Designing a minibinder against the ribosomal silencing factor RsfS

The starting design is a 63-residue minibinder, two helices joined by a loop, set against RsfS from an Acidobacteriota bacterium.

Target: MSADAALIADAVEDLKGIDLLVLNVRGLASFTDFLVICSGSSDRHVKAIVDGIKVKLRAANVTPLHTEGYEEGAWALIDFVDCLVNVFTPETRRFYQLERVWRDAPVLLGERAELLPEGQAVEESQTGPEDVSTGVSRA

Starting design: QEEVERKLEELKYEYRKRYYKITSEFIKSGGRGPDAREKLQDLLAELFKKQKEIVEEIIKKAQ

Predicted complex (target, then binder):
């Protein structure tokens, strides 16, 4: 994992970013080397994570080539050339499932979302546990 | 060999810009229901497929 990717991961953890995932996408059909995905609990938290990443990398004399989505804070994209960073709210991340596009890429840090147990009492998004007697008593 | 590397670098730059163009549409739109997810994933999958094909052609041509 590159020094830039390591700094980004450190910044995400310092800012209490959620579900950090770092994928090695270096290869034949790649326009970058690492994909960094994480979540902020709110639009304000997403903005704070983006700010913290930029501050930490600027201290190492690395500035982004492009930033998008910062103002809305639902999906922010930061291009550090060798690293593409995506910071989502959890709802937006679950909706797009961006990491599915790179399902074959090695995981360097974190876990892919498809490993989450089904049928858990998620906040209304998944209401039919599969194999467990859901006891779906509607109260 | 140096020409192959230069072509691959130019291709990386071009495809990074295409990636932004795709994601920007979805970032700005804020998602428009379930079709938006499939559309994003299809567009990105097609983008990477095209890049992979061109990379393979560049490498084959240099052999």
């Amino acid at each position: 994992m590159s020094a830039d990717a390591a700094l980004i991961a450190d910044a995400v953890e310092d800012l209490k970013g959620i579900d950090l995932l770092v994928l090695n996408v270096r290869g034949l059909a790649s326009f970058t080397d690492f994909l960094v995905i994480c979540s902020g609990s709110s639009d304000r938290h997403v903005k704070a994570i983006v700010d913290g990443i930029k501050v930490k990398l600027r201290a190492a004399n690395v500035t982004p080539l492009h930033t998008e989505g910062y103002e809305e804070g639902a999906w922010a994209l930061i291009d550090f050339v060798d690293c593409l960073v995506n910071v989502f709210t959890p709802e937006t991340r679950r909706f797009y499932q961006l990491e599915r596009v790179w399902r074959d890429a090695p995981v360097l840090l974190g876990e892919r979302a498809e490993l989450l147990p089904e049928g858990q009492a998620v906040e209304e998004s998944q209401t039919g546990p599969e194999d467990v007697s859901t006891g779906v008593s509607r109260a | 060999q140096e020409e192959v590397e230069r072509k691959l670098e130019e291709l990386k730059y071009e495809y990074r810009k295409r990636y932004y163009k795709i994601t920007s549409e979805f970032i700005k739109s804020g998602g428009r229901g379930p079709d938006a997810r499939e559309k994003l994933q299809d567009l990105l999958a097609e983008l990477f497929k095209k890049q992979k094909e061109i990379v393979e052609e560049i490498i084959k041509k240099a052999q």

Helix 1 runs from the target's Phe31 across the strands bearing Asp79, Glu68 and Trp75. Helix 2 follows the target's helical stretch from Phe95 to Trp102 and reaches its Ser30 loop. All structures here are predicted, and every outcome is computed from them rather than measured. Each step alters the template, the best design so far.

1. Problem: What does Y19L/K28R/L40R do? Tyr19 touches target Phe31 and Trp102, Lys28 grazes target Glu68, and Leu40 meets target Trp75 and Tyr96. Solution: The variant is predicted to bind far worse, with no reliable placement. Shrinking one hydrophobic contact and charging another may both cost.

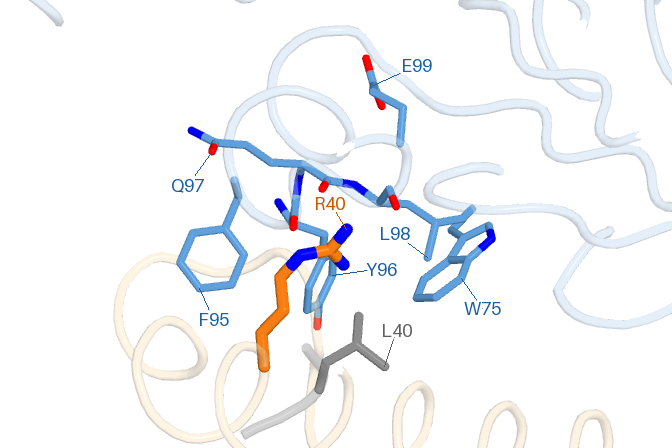
L40R overlaid on the template's pose near target Trp75 and Tyr96, with the old side chain gray, the new orange and target residues blue. In every panel, a dashed line is a polar contact in that particular model; the text follows the consensus of the predictions, so the two can differ.

2. Problem: How does T23Y/I27M/Q41V fare? Thr23 and Ile27 rest against target Trp75, while Gln41 hydrogen-bonds to the target backbone at Tyr96 and Gln97. Solution: It is much inferior by the score, and its pose is uncertain. Tyrosine may crowd Trp75, and valine's side chain cannot hydrogen-bond.

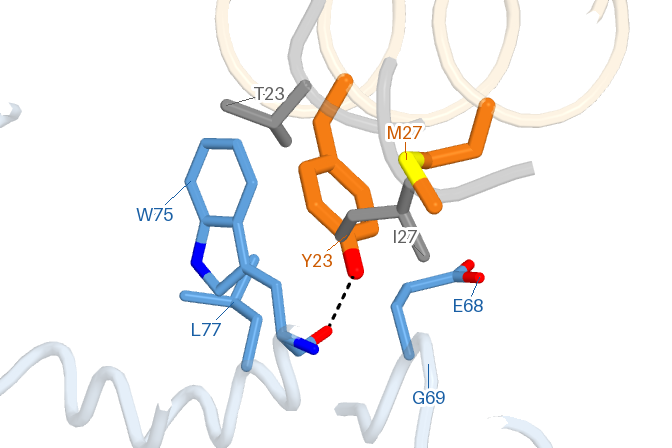
T23Y and I27M beside target Glu68 and Trp75.

3. Problem: What follows from I27F/L44E? Ile27 contacts target Glu68 and Trp75, and Leu44 contacts target Val101. Solution: A far weaker binder is expected, without a dependable docking. The ring may be too bulky, or glutamate unsuited to a nonpolar neighbor.

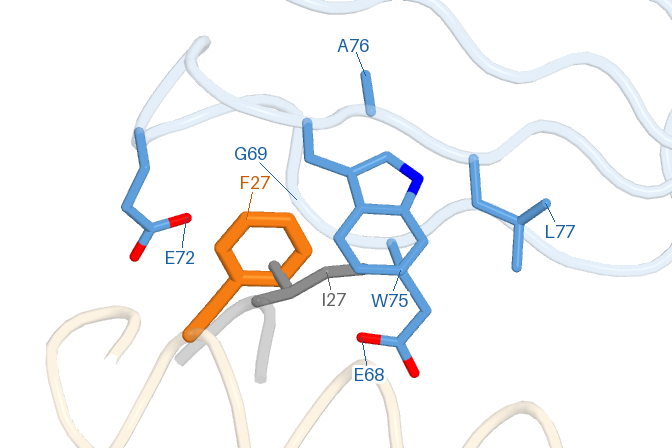
I27F near target Glu68, Trp75 and Leu77.

4. Problem: What about S24A/F48L? Ser24 hydrogen-bonds to target Glu68, and Phe48 lies against target Phe31, Val101 and Trp102. Solution: The pair is predicted to bind far better and becomes the template. Ala24 touches target Glu68 and Trp75, while Leu48 trades Val101 for target Ala29. Smaller side chains may seat the helices more snugly, though neither replacement is tested alone.

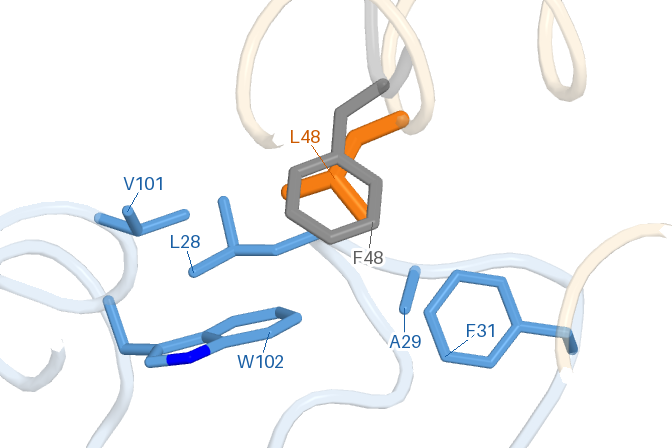
F48L among target Ala29, Phe31, Val101 and Trp102.

5. Problem: How does the loop take R32M/G33P? Arg32 leans on target Phe95, which Gly33 only brushes. Solution: The change is computed to be unfavorable. Met32 keeps Phe95 and adds target Glu91, and Pro33 remains peripheral. Binder Arg16 loses its hydrogen bond to target Phe31's backbone, perhaps reflecting a shifted fit.

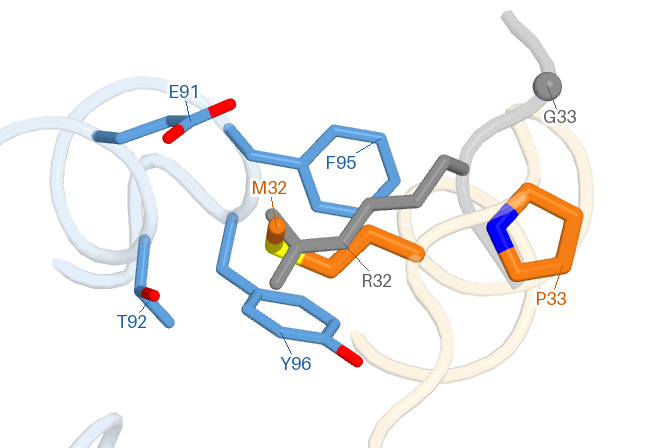
R32M and G33P near target Glu91 and Phe95.

6. Problem: What comes of Y20R/R32M/R37A? Tyr20 spans target His66, Trp75 and Asp79, among others; Arg32 touches target Phe95; Arg37 hydrogen-bonds to the target backbone at Phe95 and Gln120. Solution: This design is superior by the score and is carried forward. Arg20 forms a salt bridge with Asp79, Ala37 nestles against target Phe95 and Tyr96, and Met32 makes no lasting contact. The charge pairing plausibly helps, but its share is unknown.

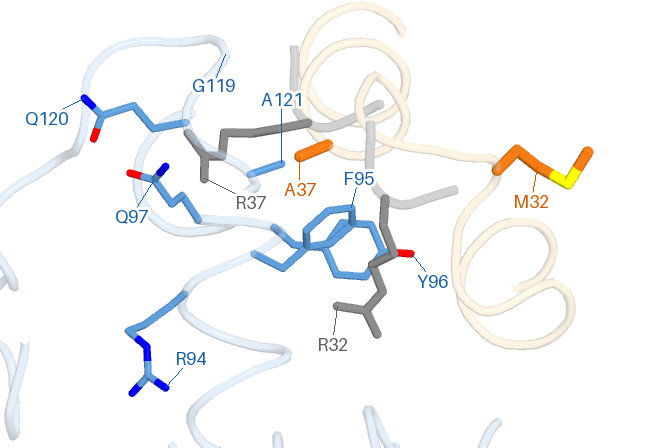
R37A and R32M near target Phe95, Tyr96 and Gln120.

7. Problem: What is the effect of I27L/L40K/L44M? Ile27 and Leu40 both touch target Trp75, and Leu44 meets target Val101. Solution: Predicted binding is far worse, and the model cannot settle on a pose. As in step 1, a positive charge at binder position 40 may suit the aromatic patch poorly.

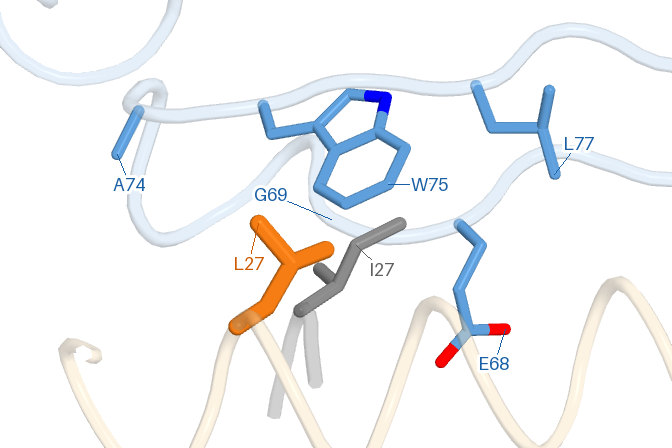
I27L beside target Glu68 and Trp75.

8. Problem: How does R20Y/A37I compare? Arg20 pairs with target Asp79, and Ala37 sits against target Phe95 and Tyr96. Solution: It is computed to be strongly unfavorable, with no trustworthy arrangement. The salt bridge cannot form, but earlier templates docked with Tyr20, so branched Ile37 is also suspect.

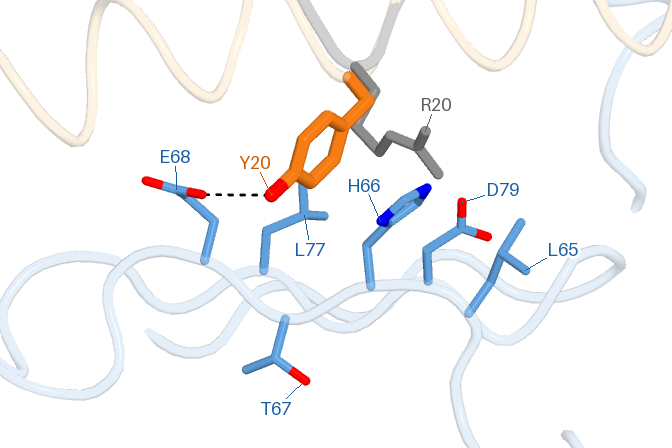
R20Y near target His66, Leu77 and Asp79.

9. Problem: What happens with Y19W/E38Q/Q41D? Tyr19 contacts target Phe31, Leu84 and Trp102, Glu38 has no regular partner, and Gln41 bonds to target Tyr96's backbone. Solution: The variant is expected to be a much weaker binder and finds no convincing pose. Tryptophan may overfill the site, and aspartate cannot donate a hydrogen bond to a carbonyl.

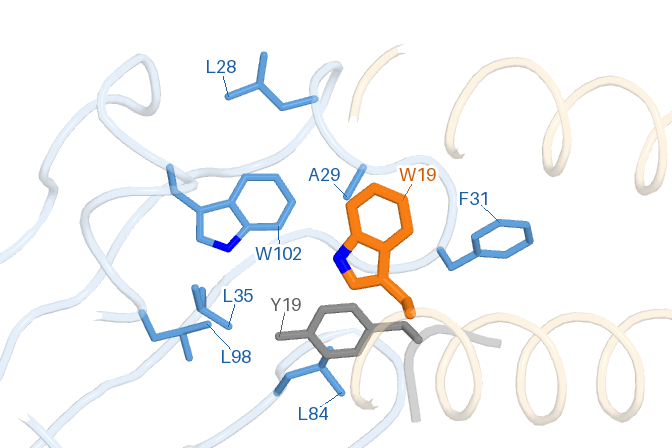
Y19W among target Phe31, Leu84 and Trp102.

10. Problem: Where does L11R/R20M lead? Leu11 skims target Ser30, and Arg20 bridges to target Asp79. Solution: The result is inferior by the score. Arg11 finds no stable partner, while Met20 touches target Leu77 and Asp79 without pairing charges. The missing salt bridge is the likelier cost.

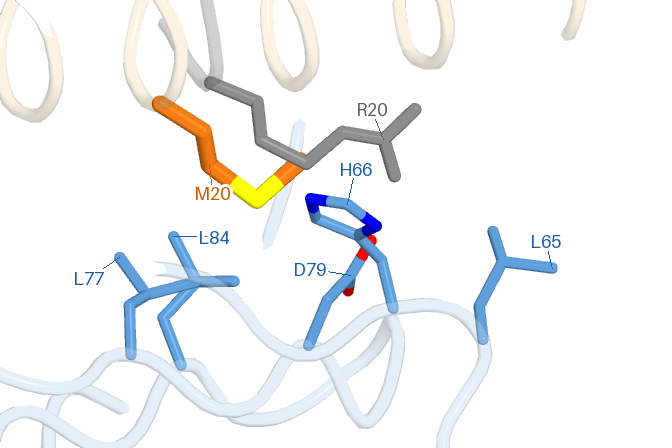
R20M near target Leu77 and Asp79.

11. Problem: What does R16Y/A24T bring? Arg16 touches target Phe31 and Val81 and pairs with target Asp79; Ala24 meets target Glu68. Solution: The design is predicted to bind much worse, its position unresolved. Tyrosine forfeits a salt bridge, and threonine may crowd a spot that has held smaller residues.

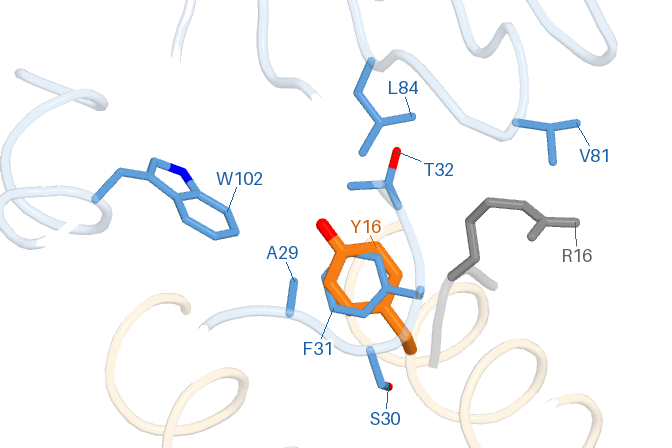
R16Y overlaid on the template's pose near target Phe31 and Val81.

12. Problem: What if the template takes Y19R/R20Y? Tyr19 faces target Phe31, Leu84 and Trp102, and Arg20 faces target Asp79. Solution: The swap is computed to be highly unfavorable, leaving no credible complex. It probably puts charge among hydrophobic residues while withdrawing it from the acid.

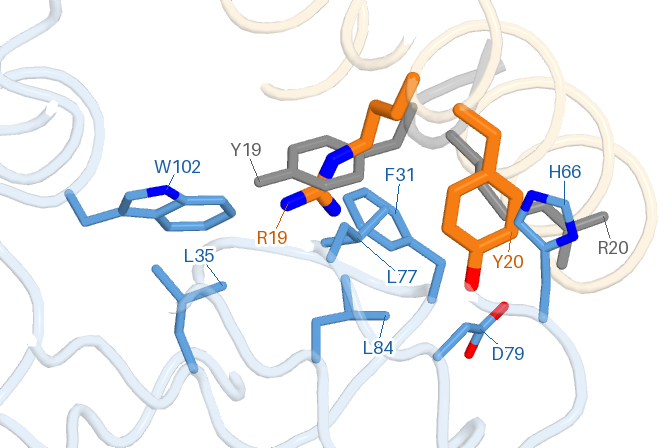
Y19R and R20Y overlaid on the template's pose near target Phe31, Asp79 and Trp102.

13. Problem: How does Y15K/K28R/Q51D perform? Tyr15 lies against target Phe31, Lys28 pairs with target Glu68, and Gln51 hydrogen-bonds to target Leu28 and Ser30. Solution: By the score, it is far inferior. Lys15 still touches Phe31, Arg28 adds a salt bridge to target Glu72, and Asp51 keeps Ser30 but loses Leu28. These contacts do not explain so large a drop.

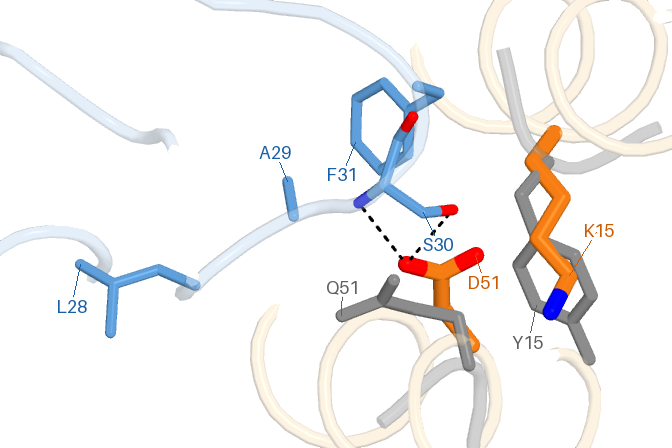
Q51D and Y15K beside target Ser30 and Phe31.

14. Problem: What results from A36V/L40P? Ala36 touches target Phe95, and Leu40 touches target Trp75 and Tyr96. Solution: A much weaker binder is expected, and no binding mode emerges clearly. Proline likely disrupts helix 2 while removing leucine's hydrophobic reach.

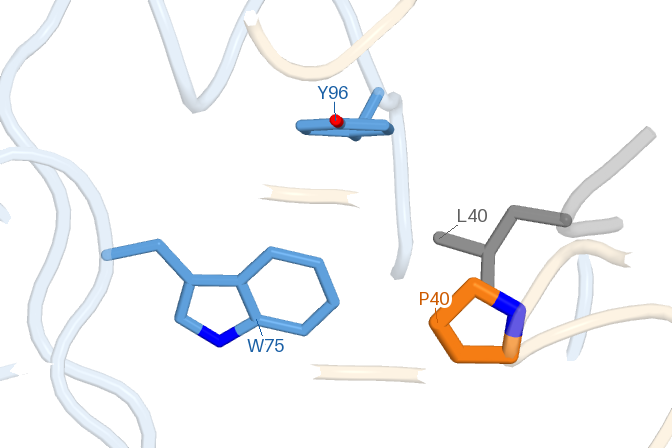
L40P overlaid on the template's pose near target Trp75 and Tyr96.

15. Problem: What does G33P/Q51D do? Gly33 lies at the edge of target Phe95, and Gln51 bonds to the target's Ser30 loop. Solution: Predicted to bind better, this becomes the template. Asp51 hydrogen-bonds to Ser30's side chain and backbone and touches target Phe31, while binder Met32 gains target Phe95 and Tyr96. Proline may steady the loop, but both replacements appeared in unfavorable steps, so context seems to matter.

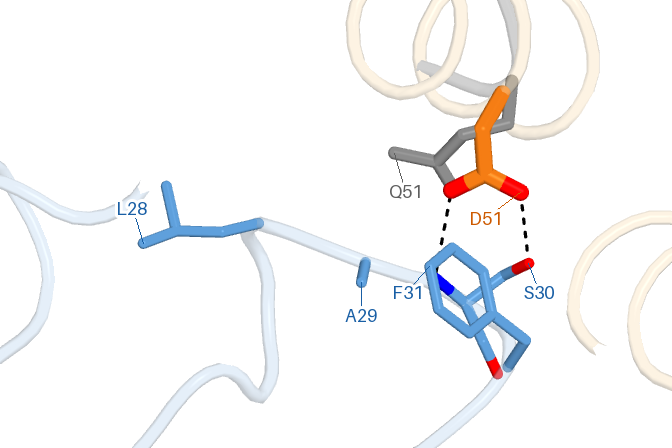
Q51D beside target Ser30 and Phe31.

16. Problem: How does Y15K/D42N/A45E turn out? Tyr15 contacts target Phe31, whereas Asp42 and Ala45 have no consistent target partners. Solution: The computed effect is strongly unfavorable. Lys15 retains Phe31, Asn42 stays free, and Glu45 pairs with target Arg103. As in step 13, a new salt bridge may not offset losing the aromatic ring.

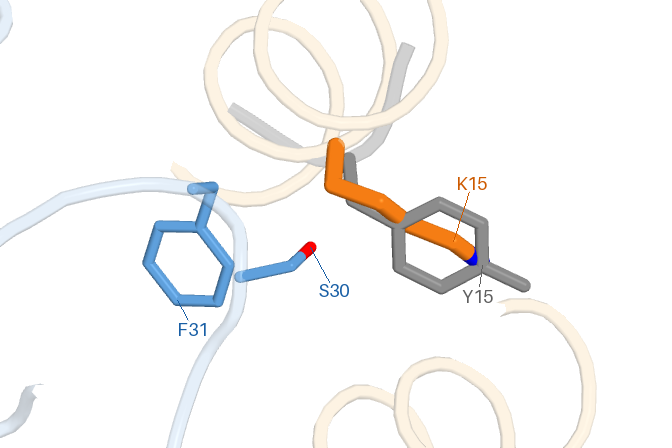
Y15K near target Ser30 and Phe31.

17. Problem: What about K12P/R20I/A36L? Lys12 touches target Ser30 and Phe31, Arg20 pairs with target Asp79, and Ala36 meets target Phe95. Solution: The variant is predicted to bind far worse and cannot be placed with confidence. A kinked helix, a lost salt bridge or crowding at Phe95 could each contribute.

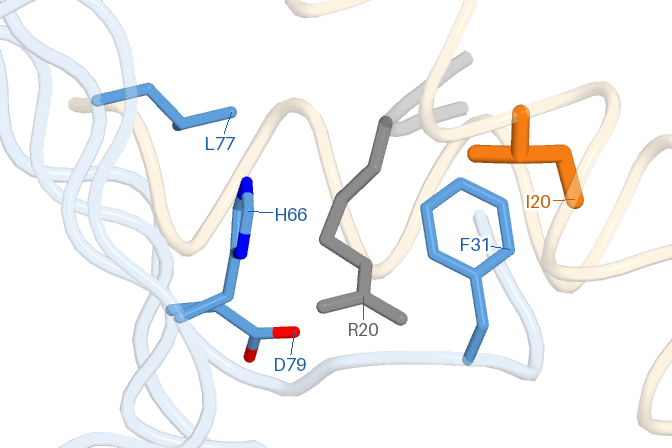
R20I overlaid on the template's pose near target His66 and Asp79.

18. Problem: What follows from Y15K/G31K? Tyr15 rests against target Phe31, and binder Gly31 has no persistent contact. Solution: Expect a far weaker binder. Lys15 keeps Phe31 and Lys31 grazes target Tyr96, but binder Tyr19 loses target Trp102. Every variant with Y15K falls sharply, suggesting that the ring matters, although it is never replaced alone.

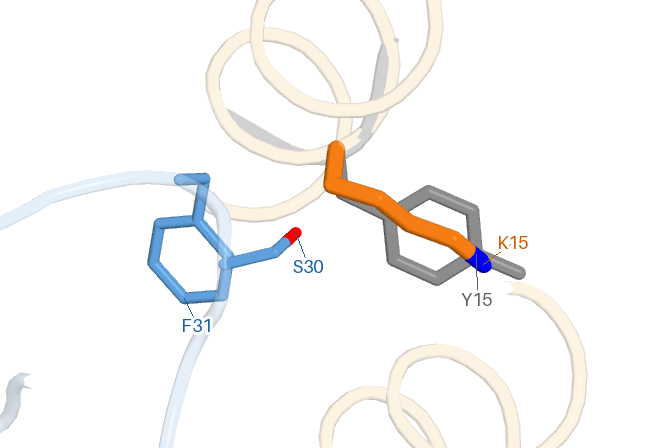
Y15K beside target Ser30 and Phe31.

The best design comes from step 15. It carries Y20R/S24A/R32M/G33P/R37A/F48L/Q51D, has a confidently modelled interface and is predicted to bind far better than the start.

Final design: QEEVERKLEELKYEYRKRYRKITAEFIKSGGMPPDAAEKLQDLLAELLKKDKEIVEEIIKKAQ

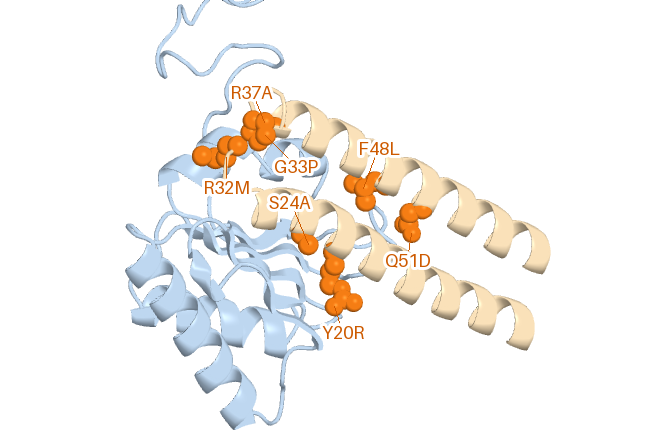
The final complex, with the target pale blue, the binder pale orange and side chains that differ from the start as orange spheres.

Around target Phe31 and Trp102, the predictions favor tyrosines at binder positions 15 and 19 and leucine at 48. They favor arginines at binder positions 16 and 20 for target Asp79, and hydrogen-bonding Gln41 and Asp51 for the target's Tyr96 backbone and Ser30. Binder Ile27, Leu40 and Leu44 supply hydrophobic cover for target Trp75, Tyr96 and Val101, with small side chains at binder positions 23, 24, 36 and 37 and Met32 beside target Phe95.

The predictions disfavor charge at binder positions 15, 19, 40 and 44, extra bulk at the small positions, and proline within either helix. Because replacements always come in groups, each preference remains an inference.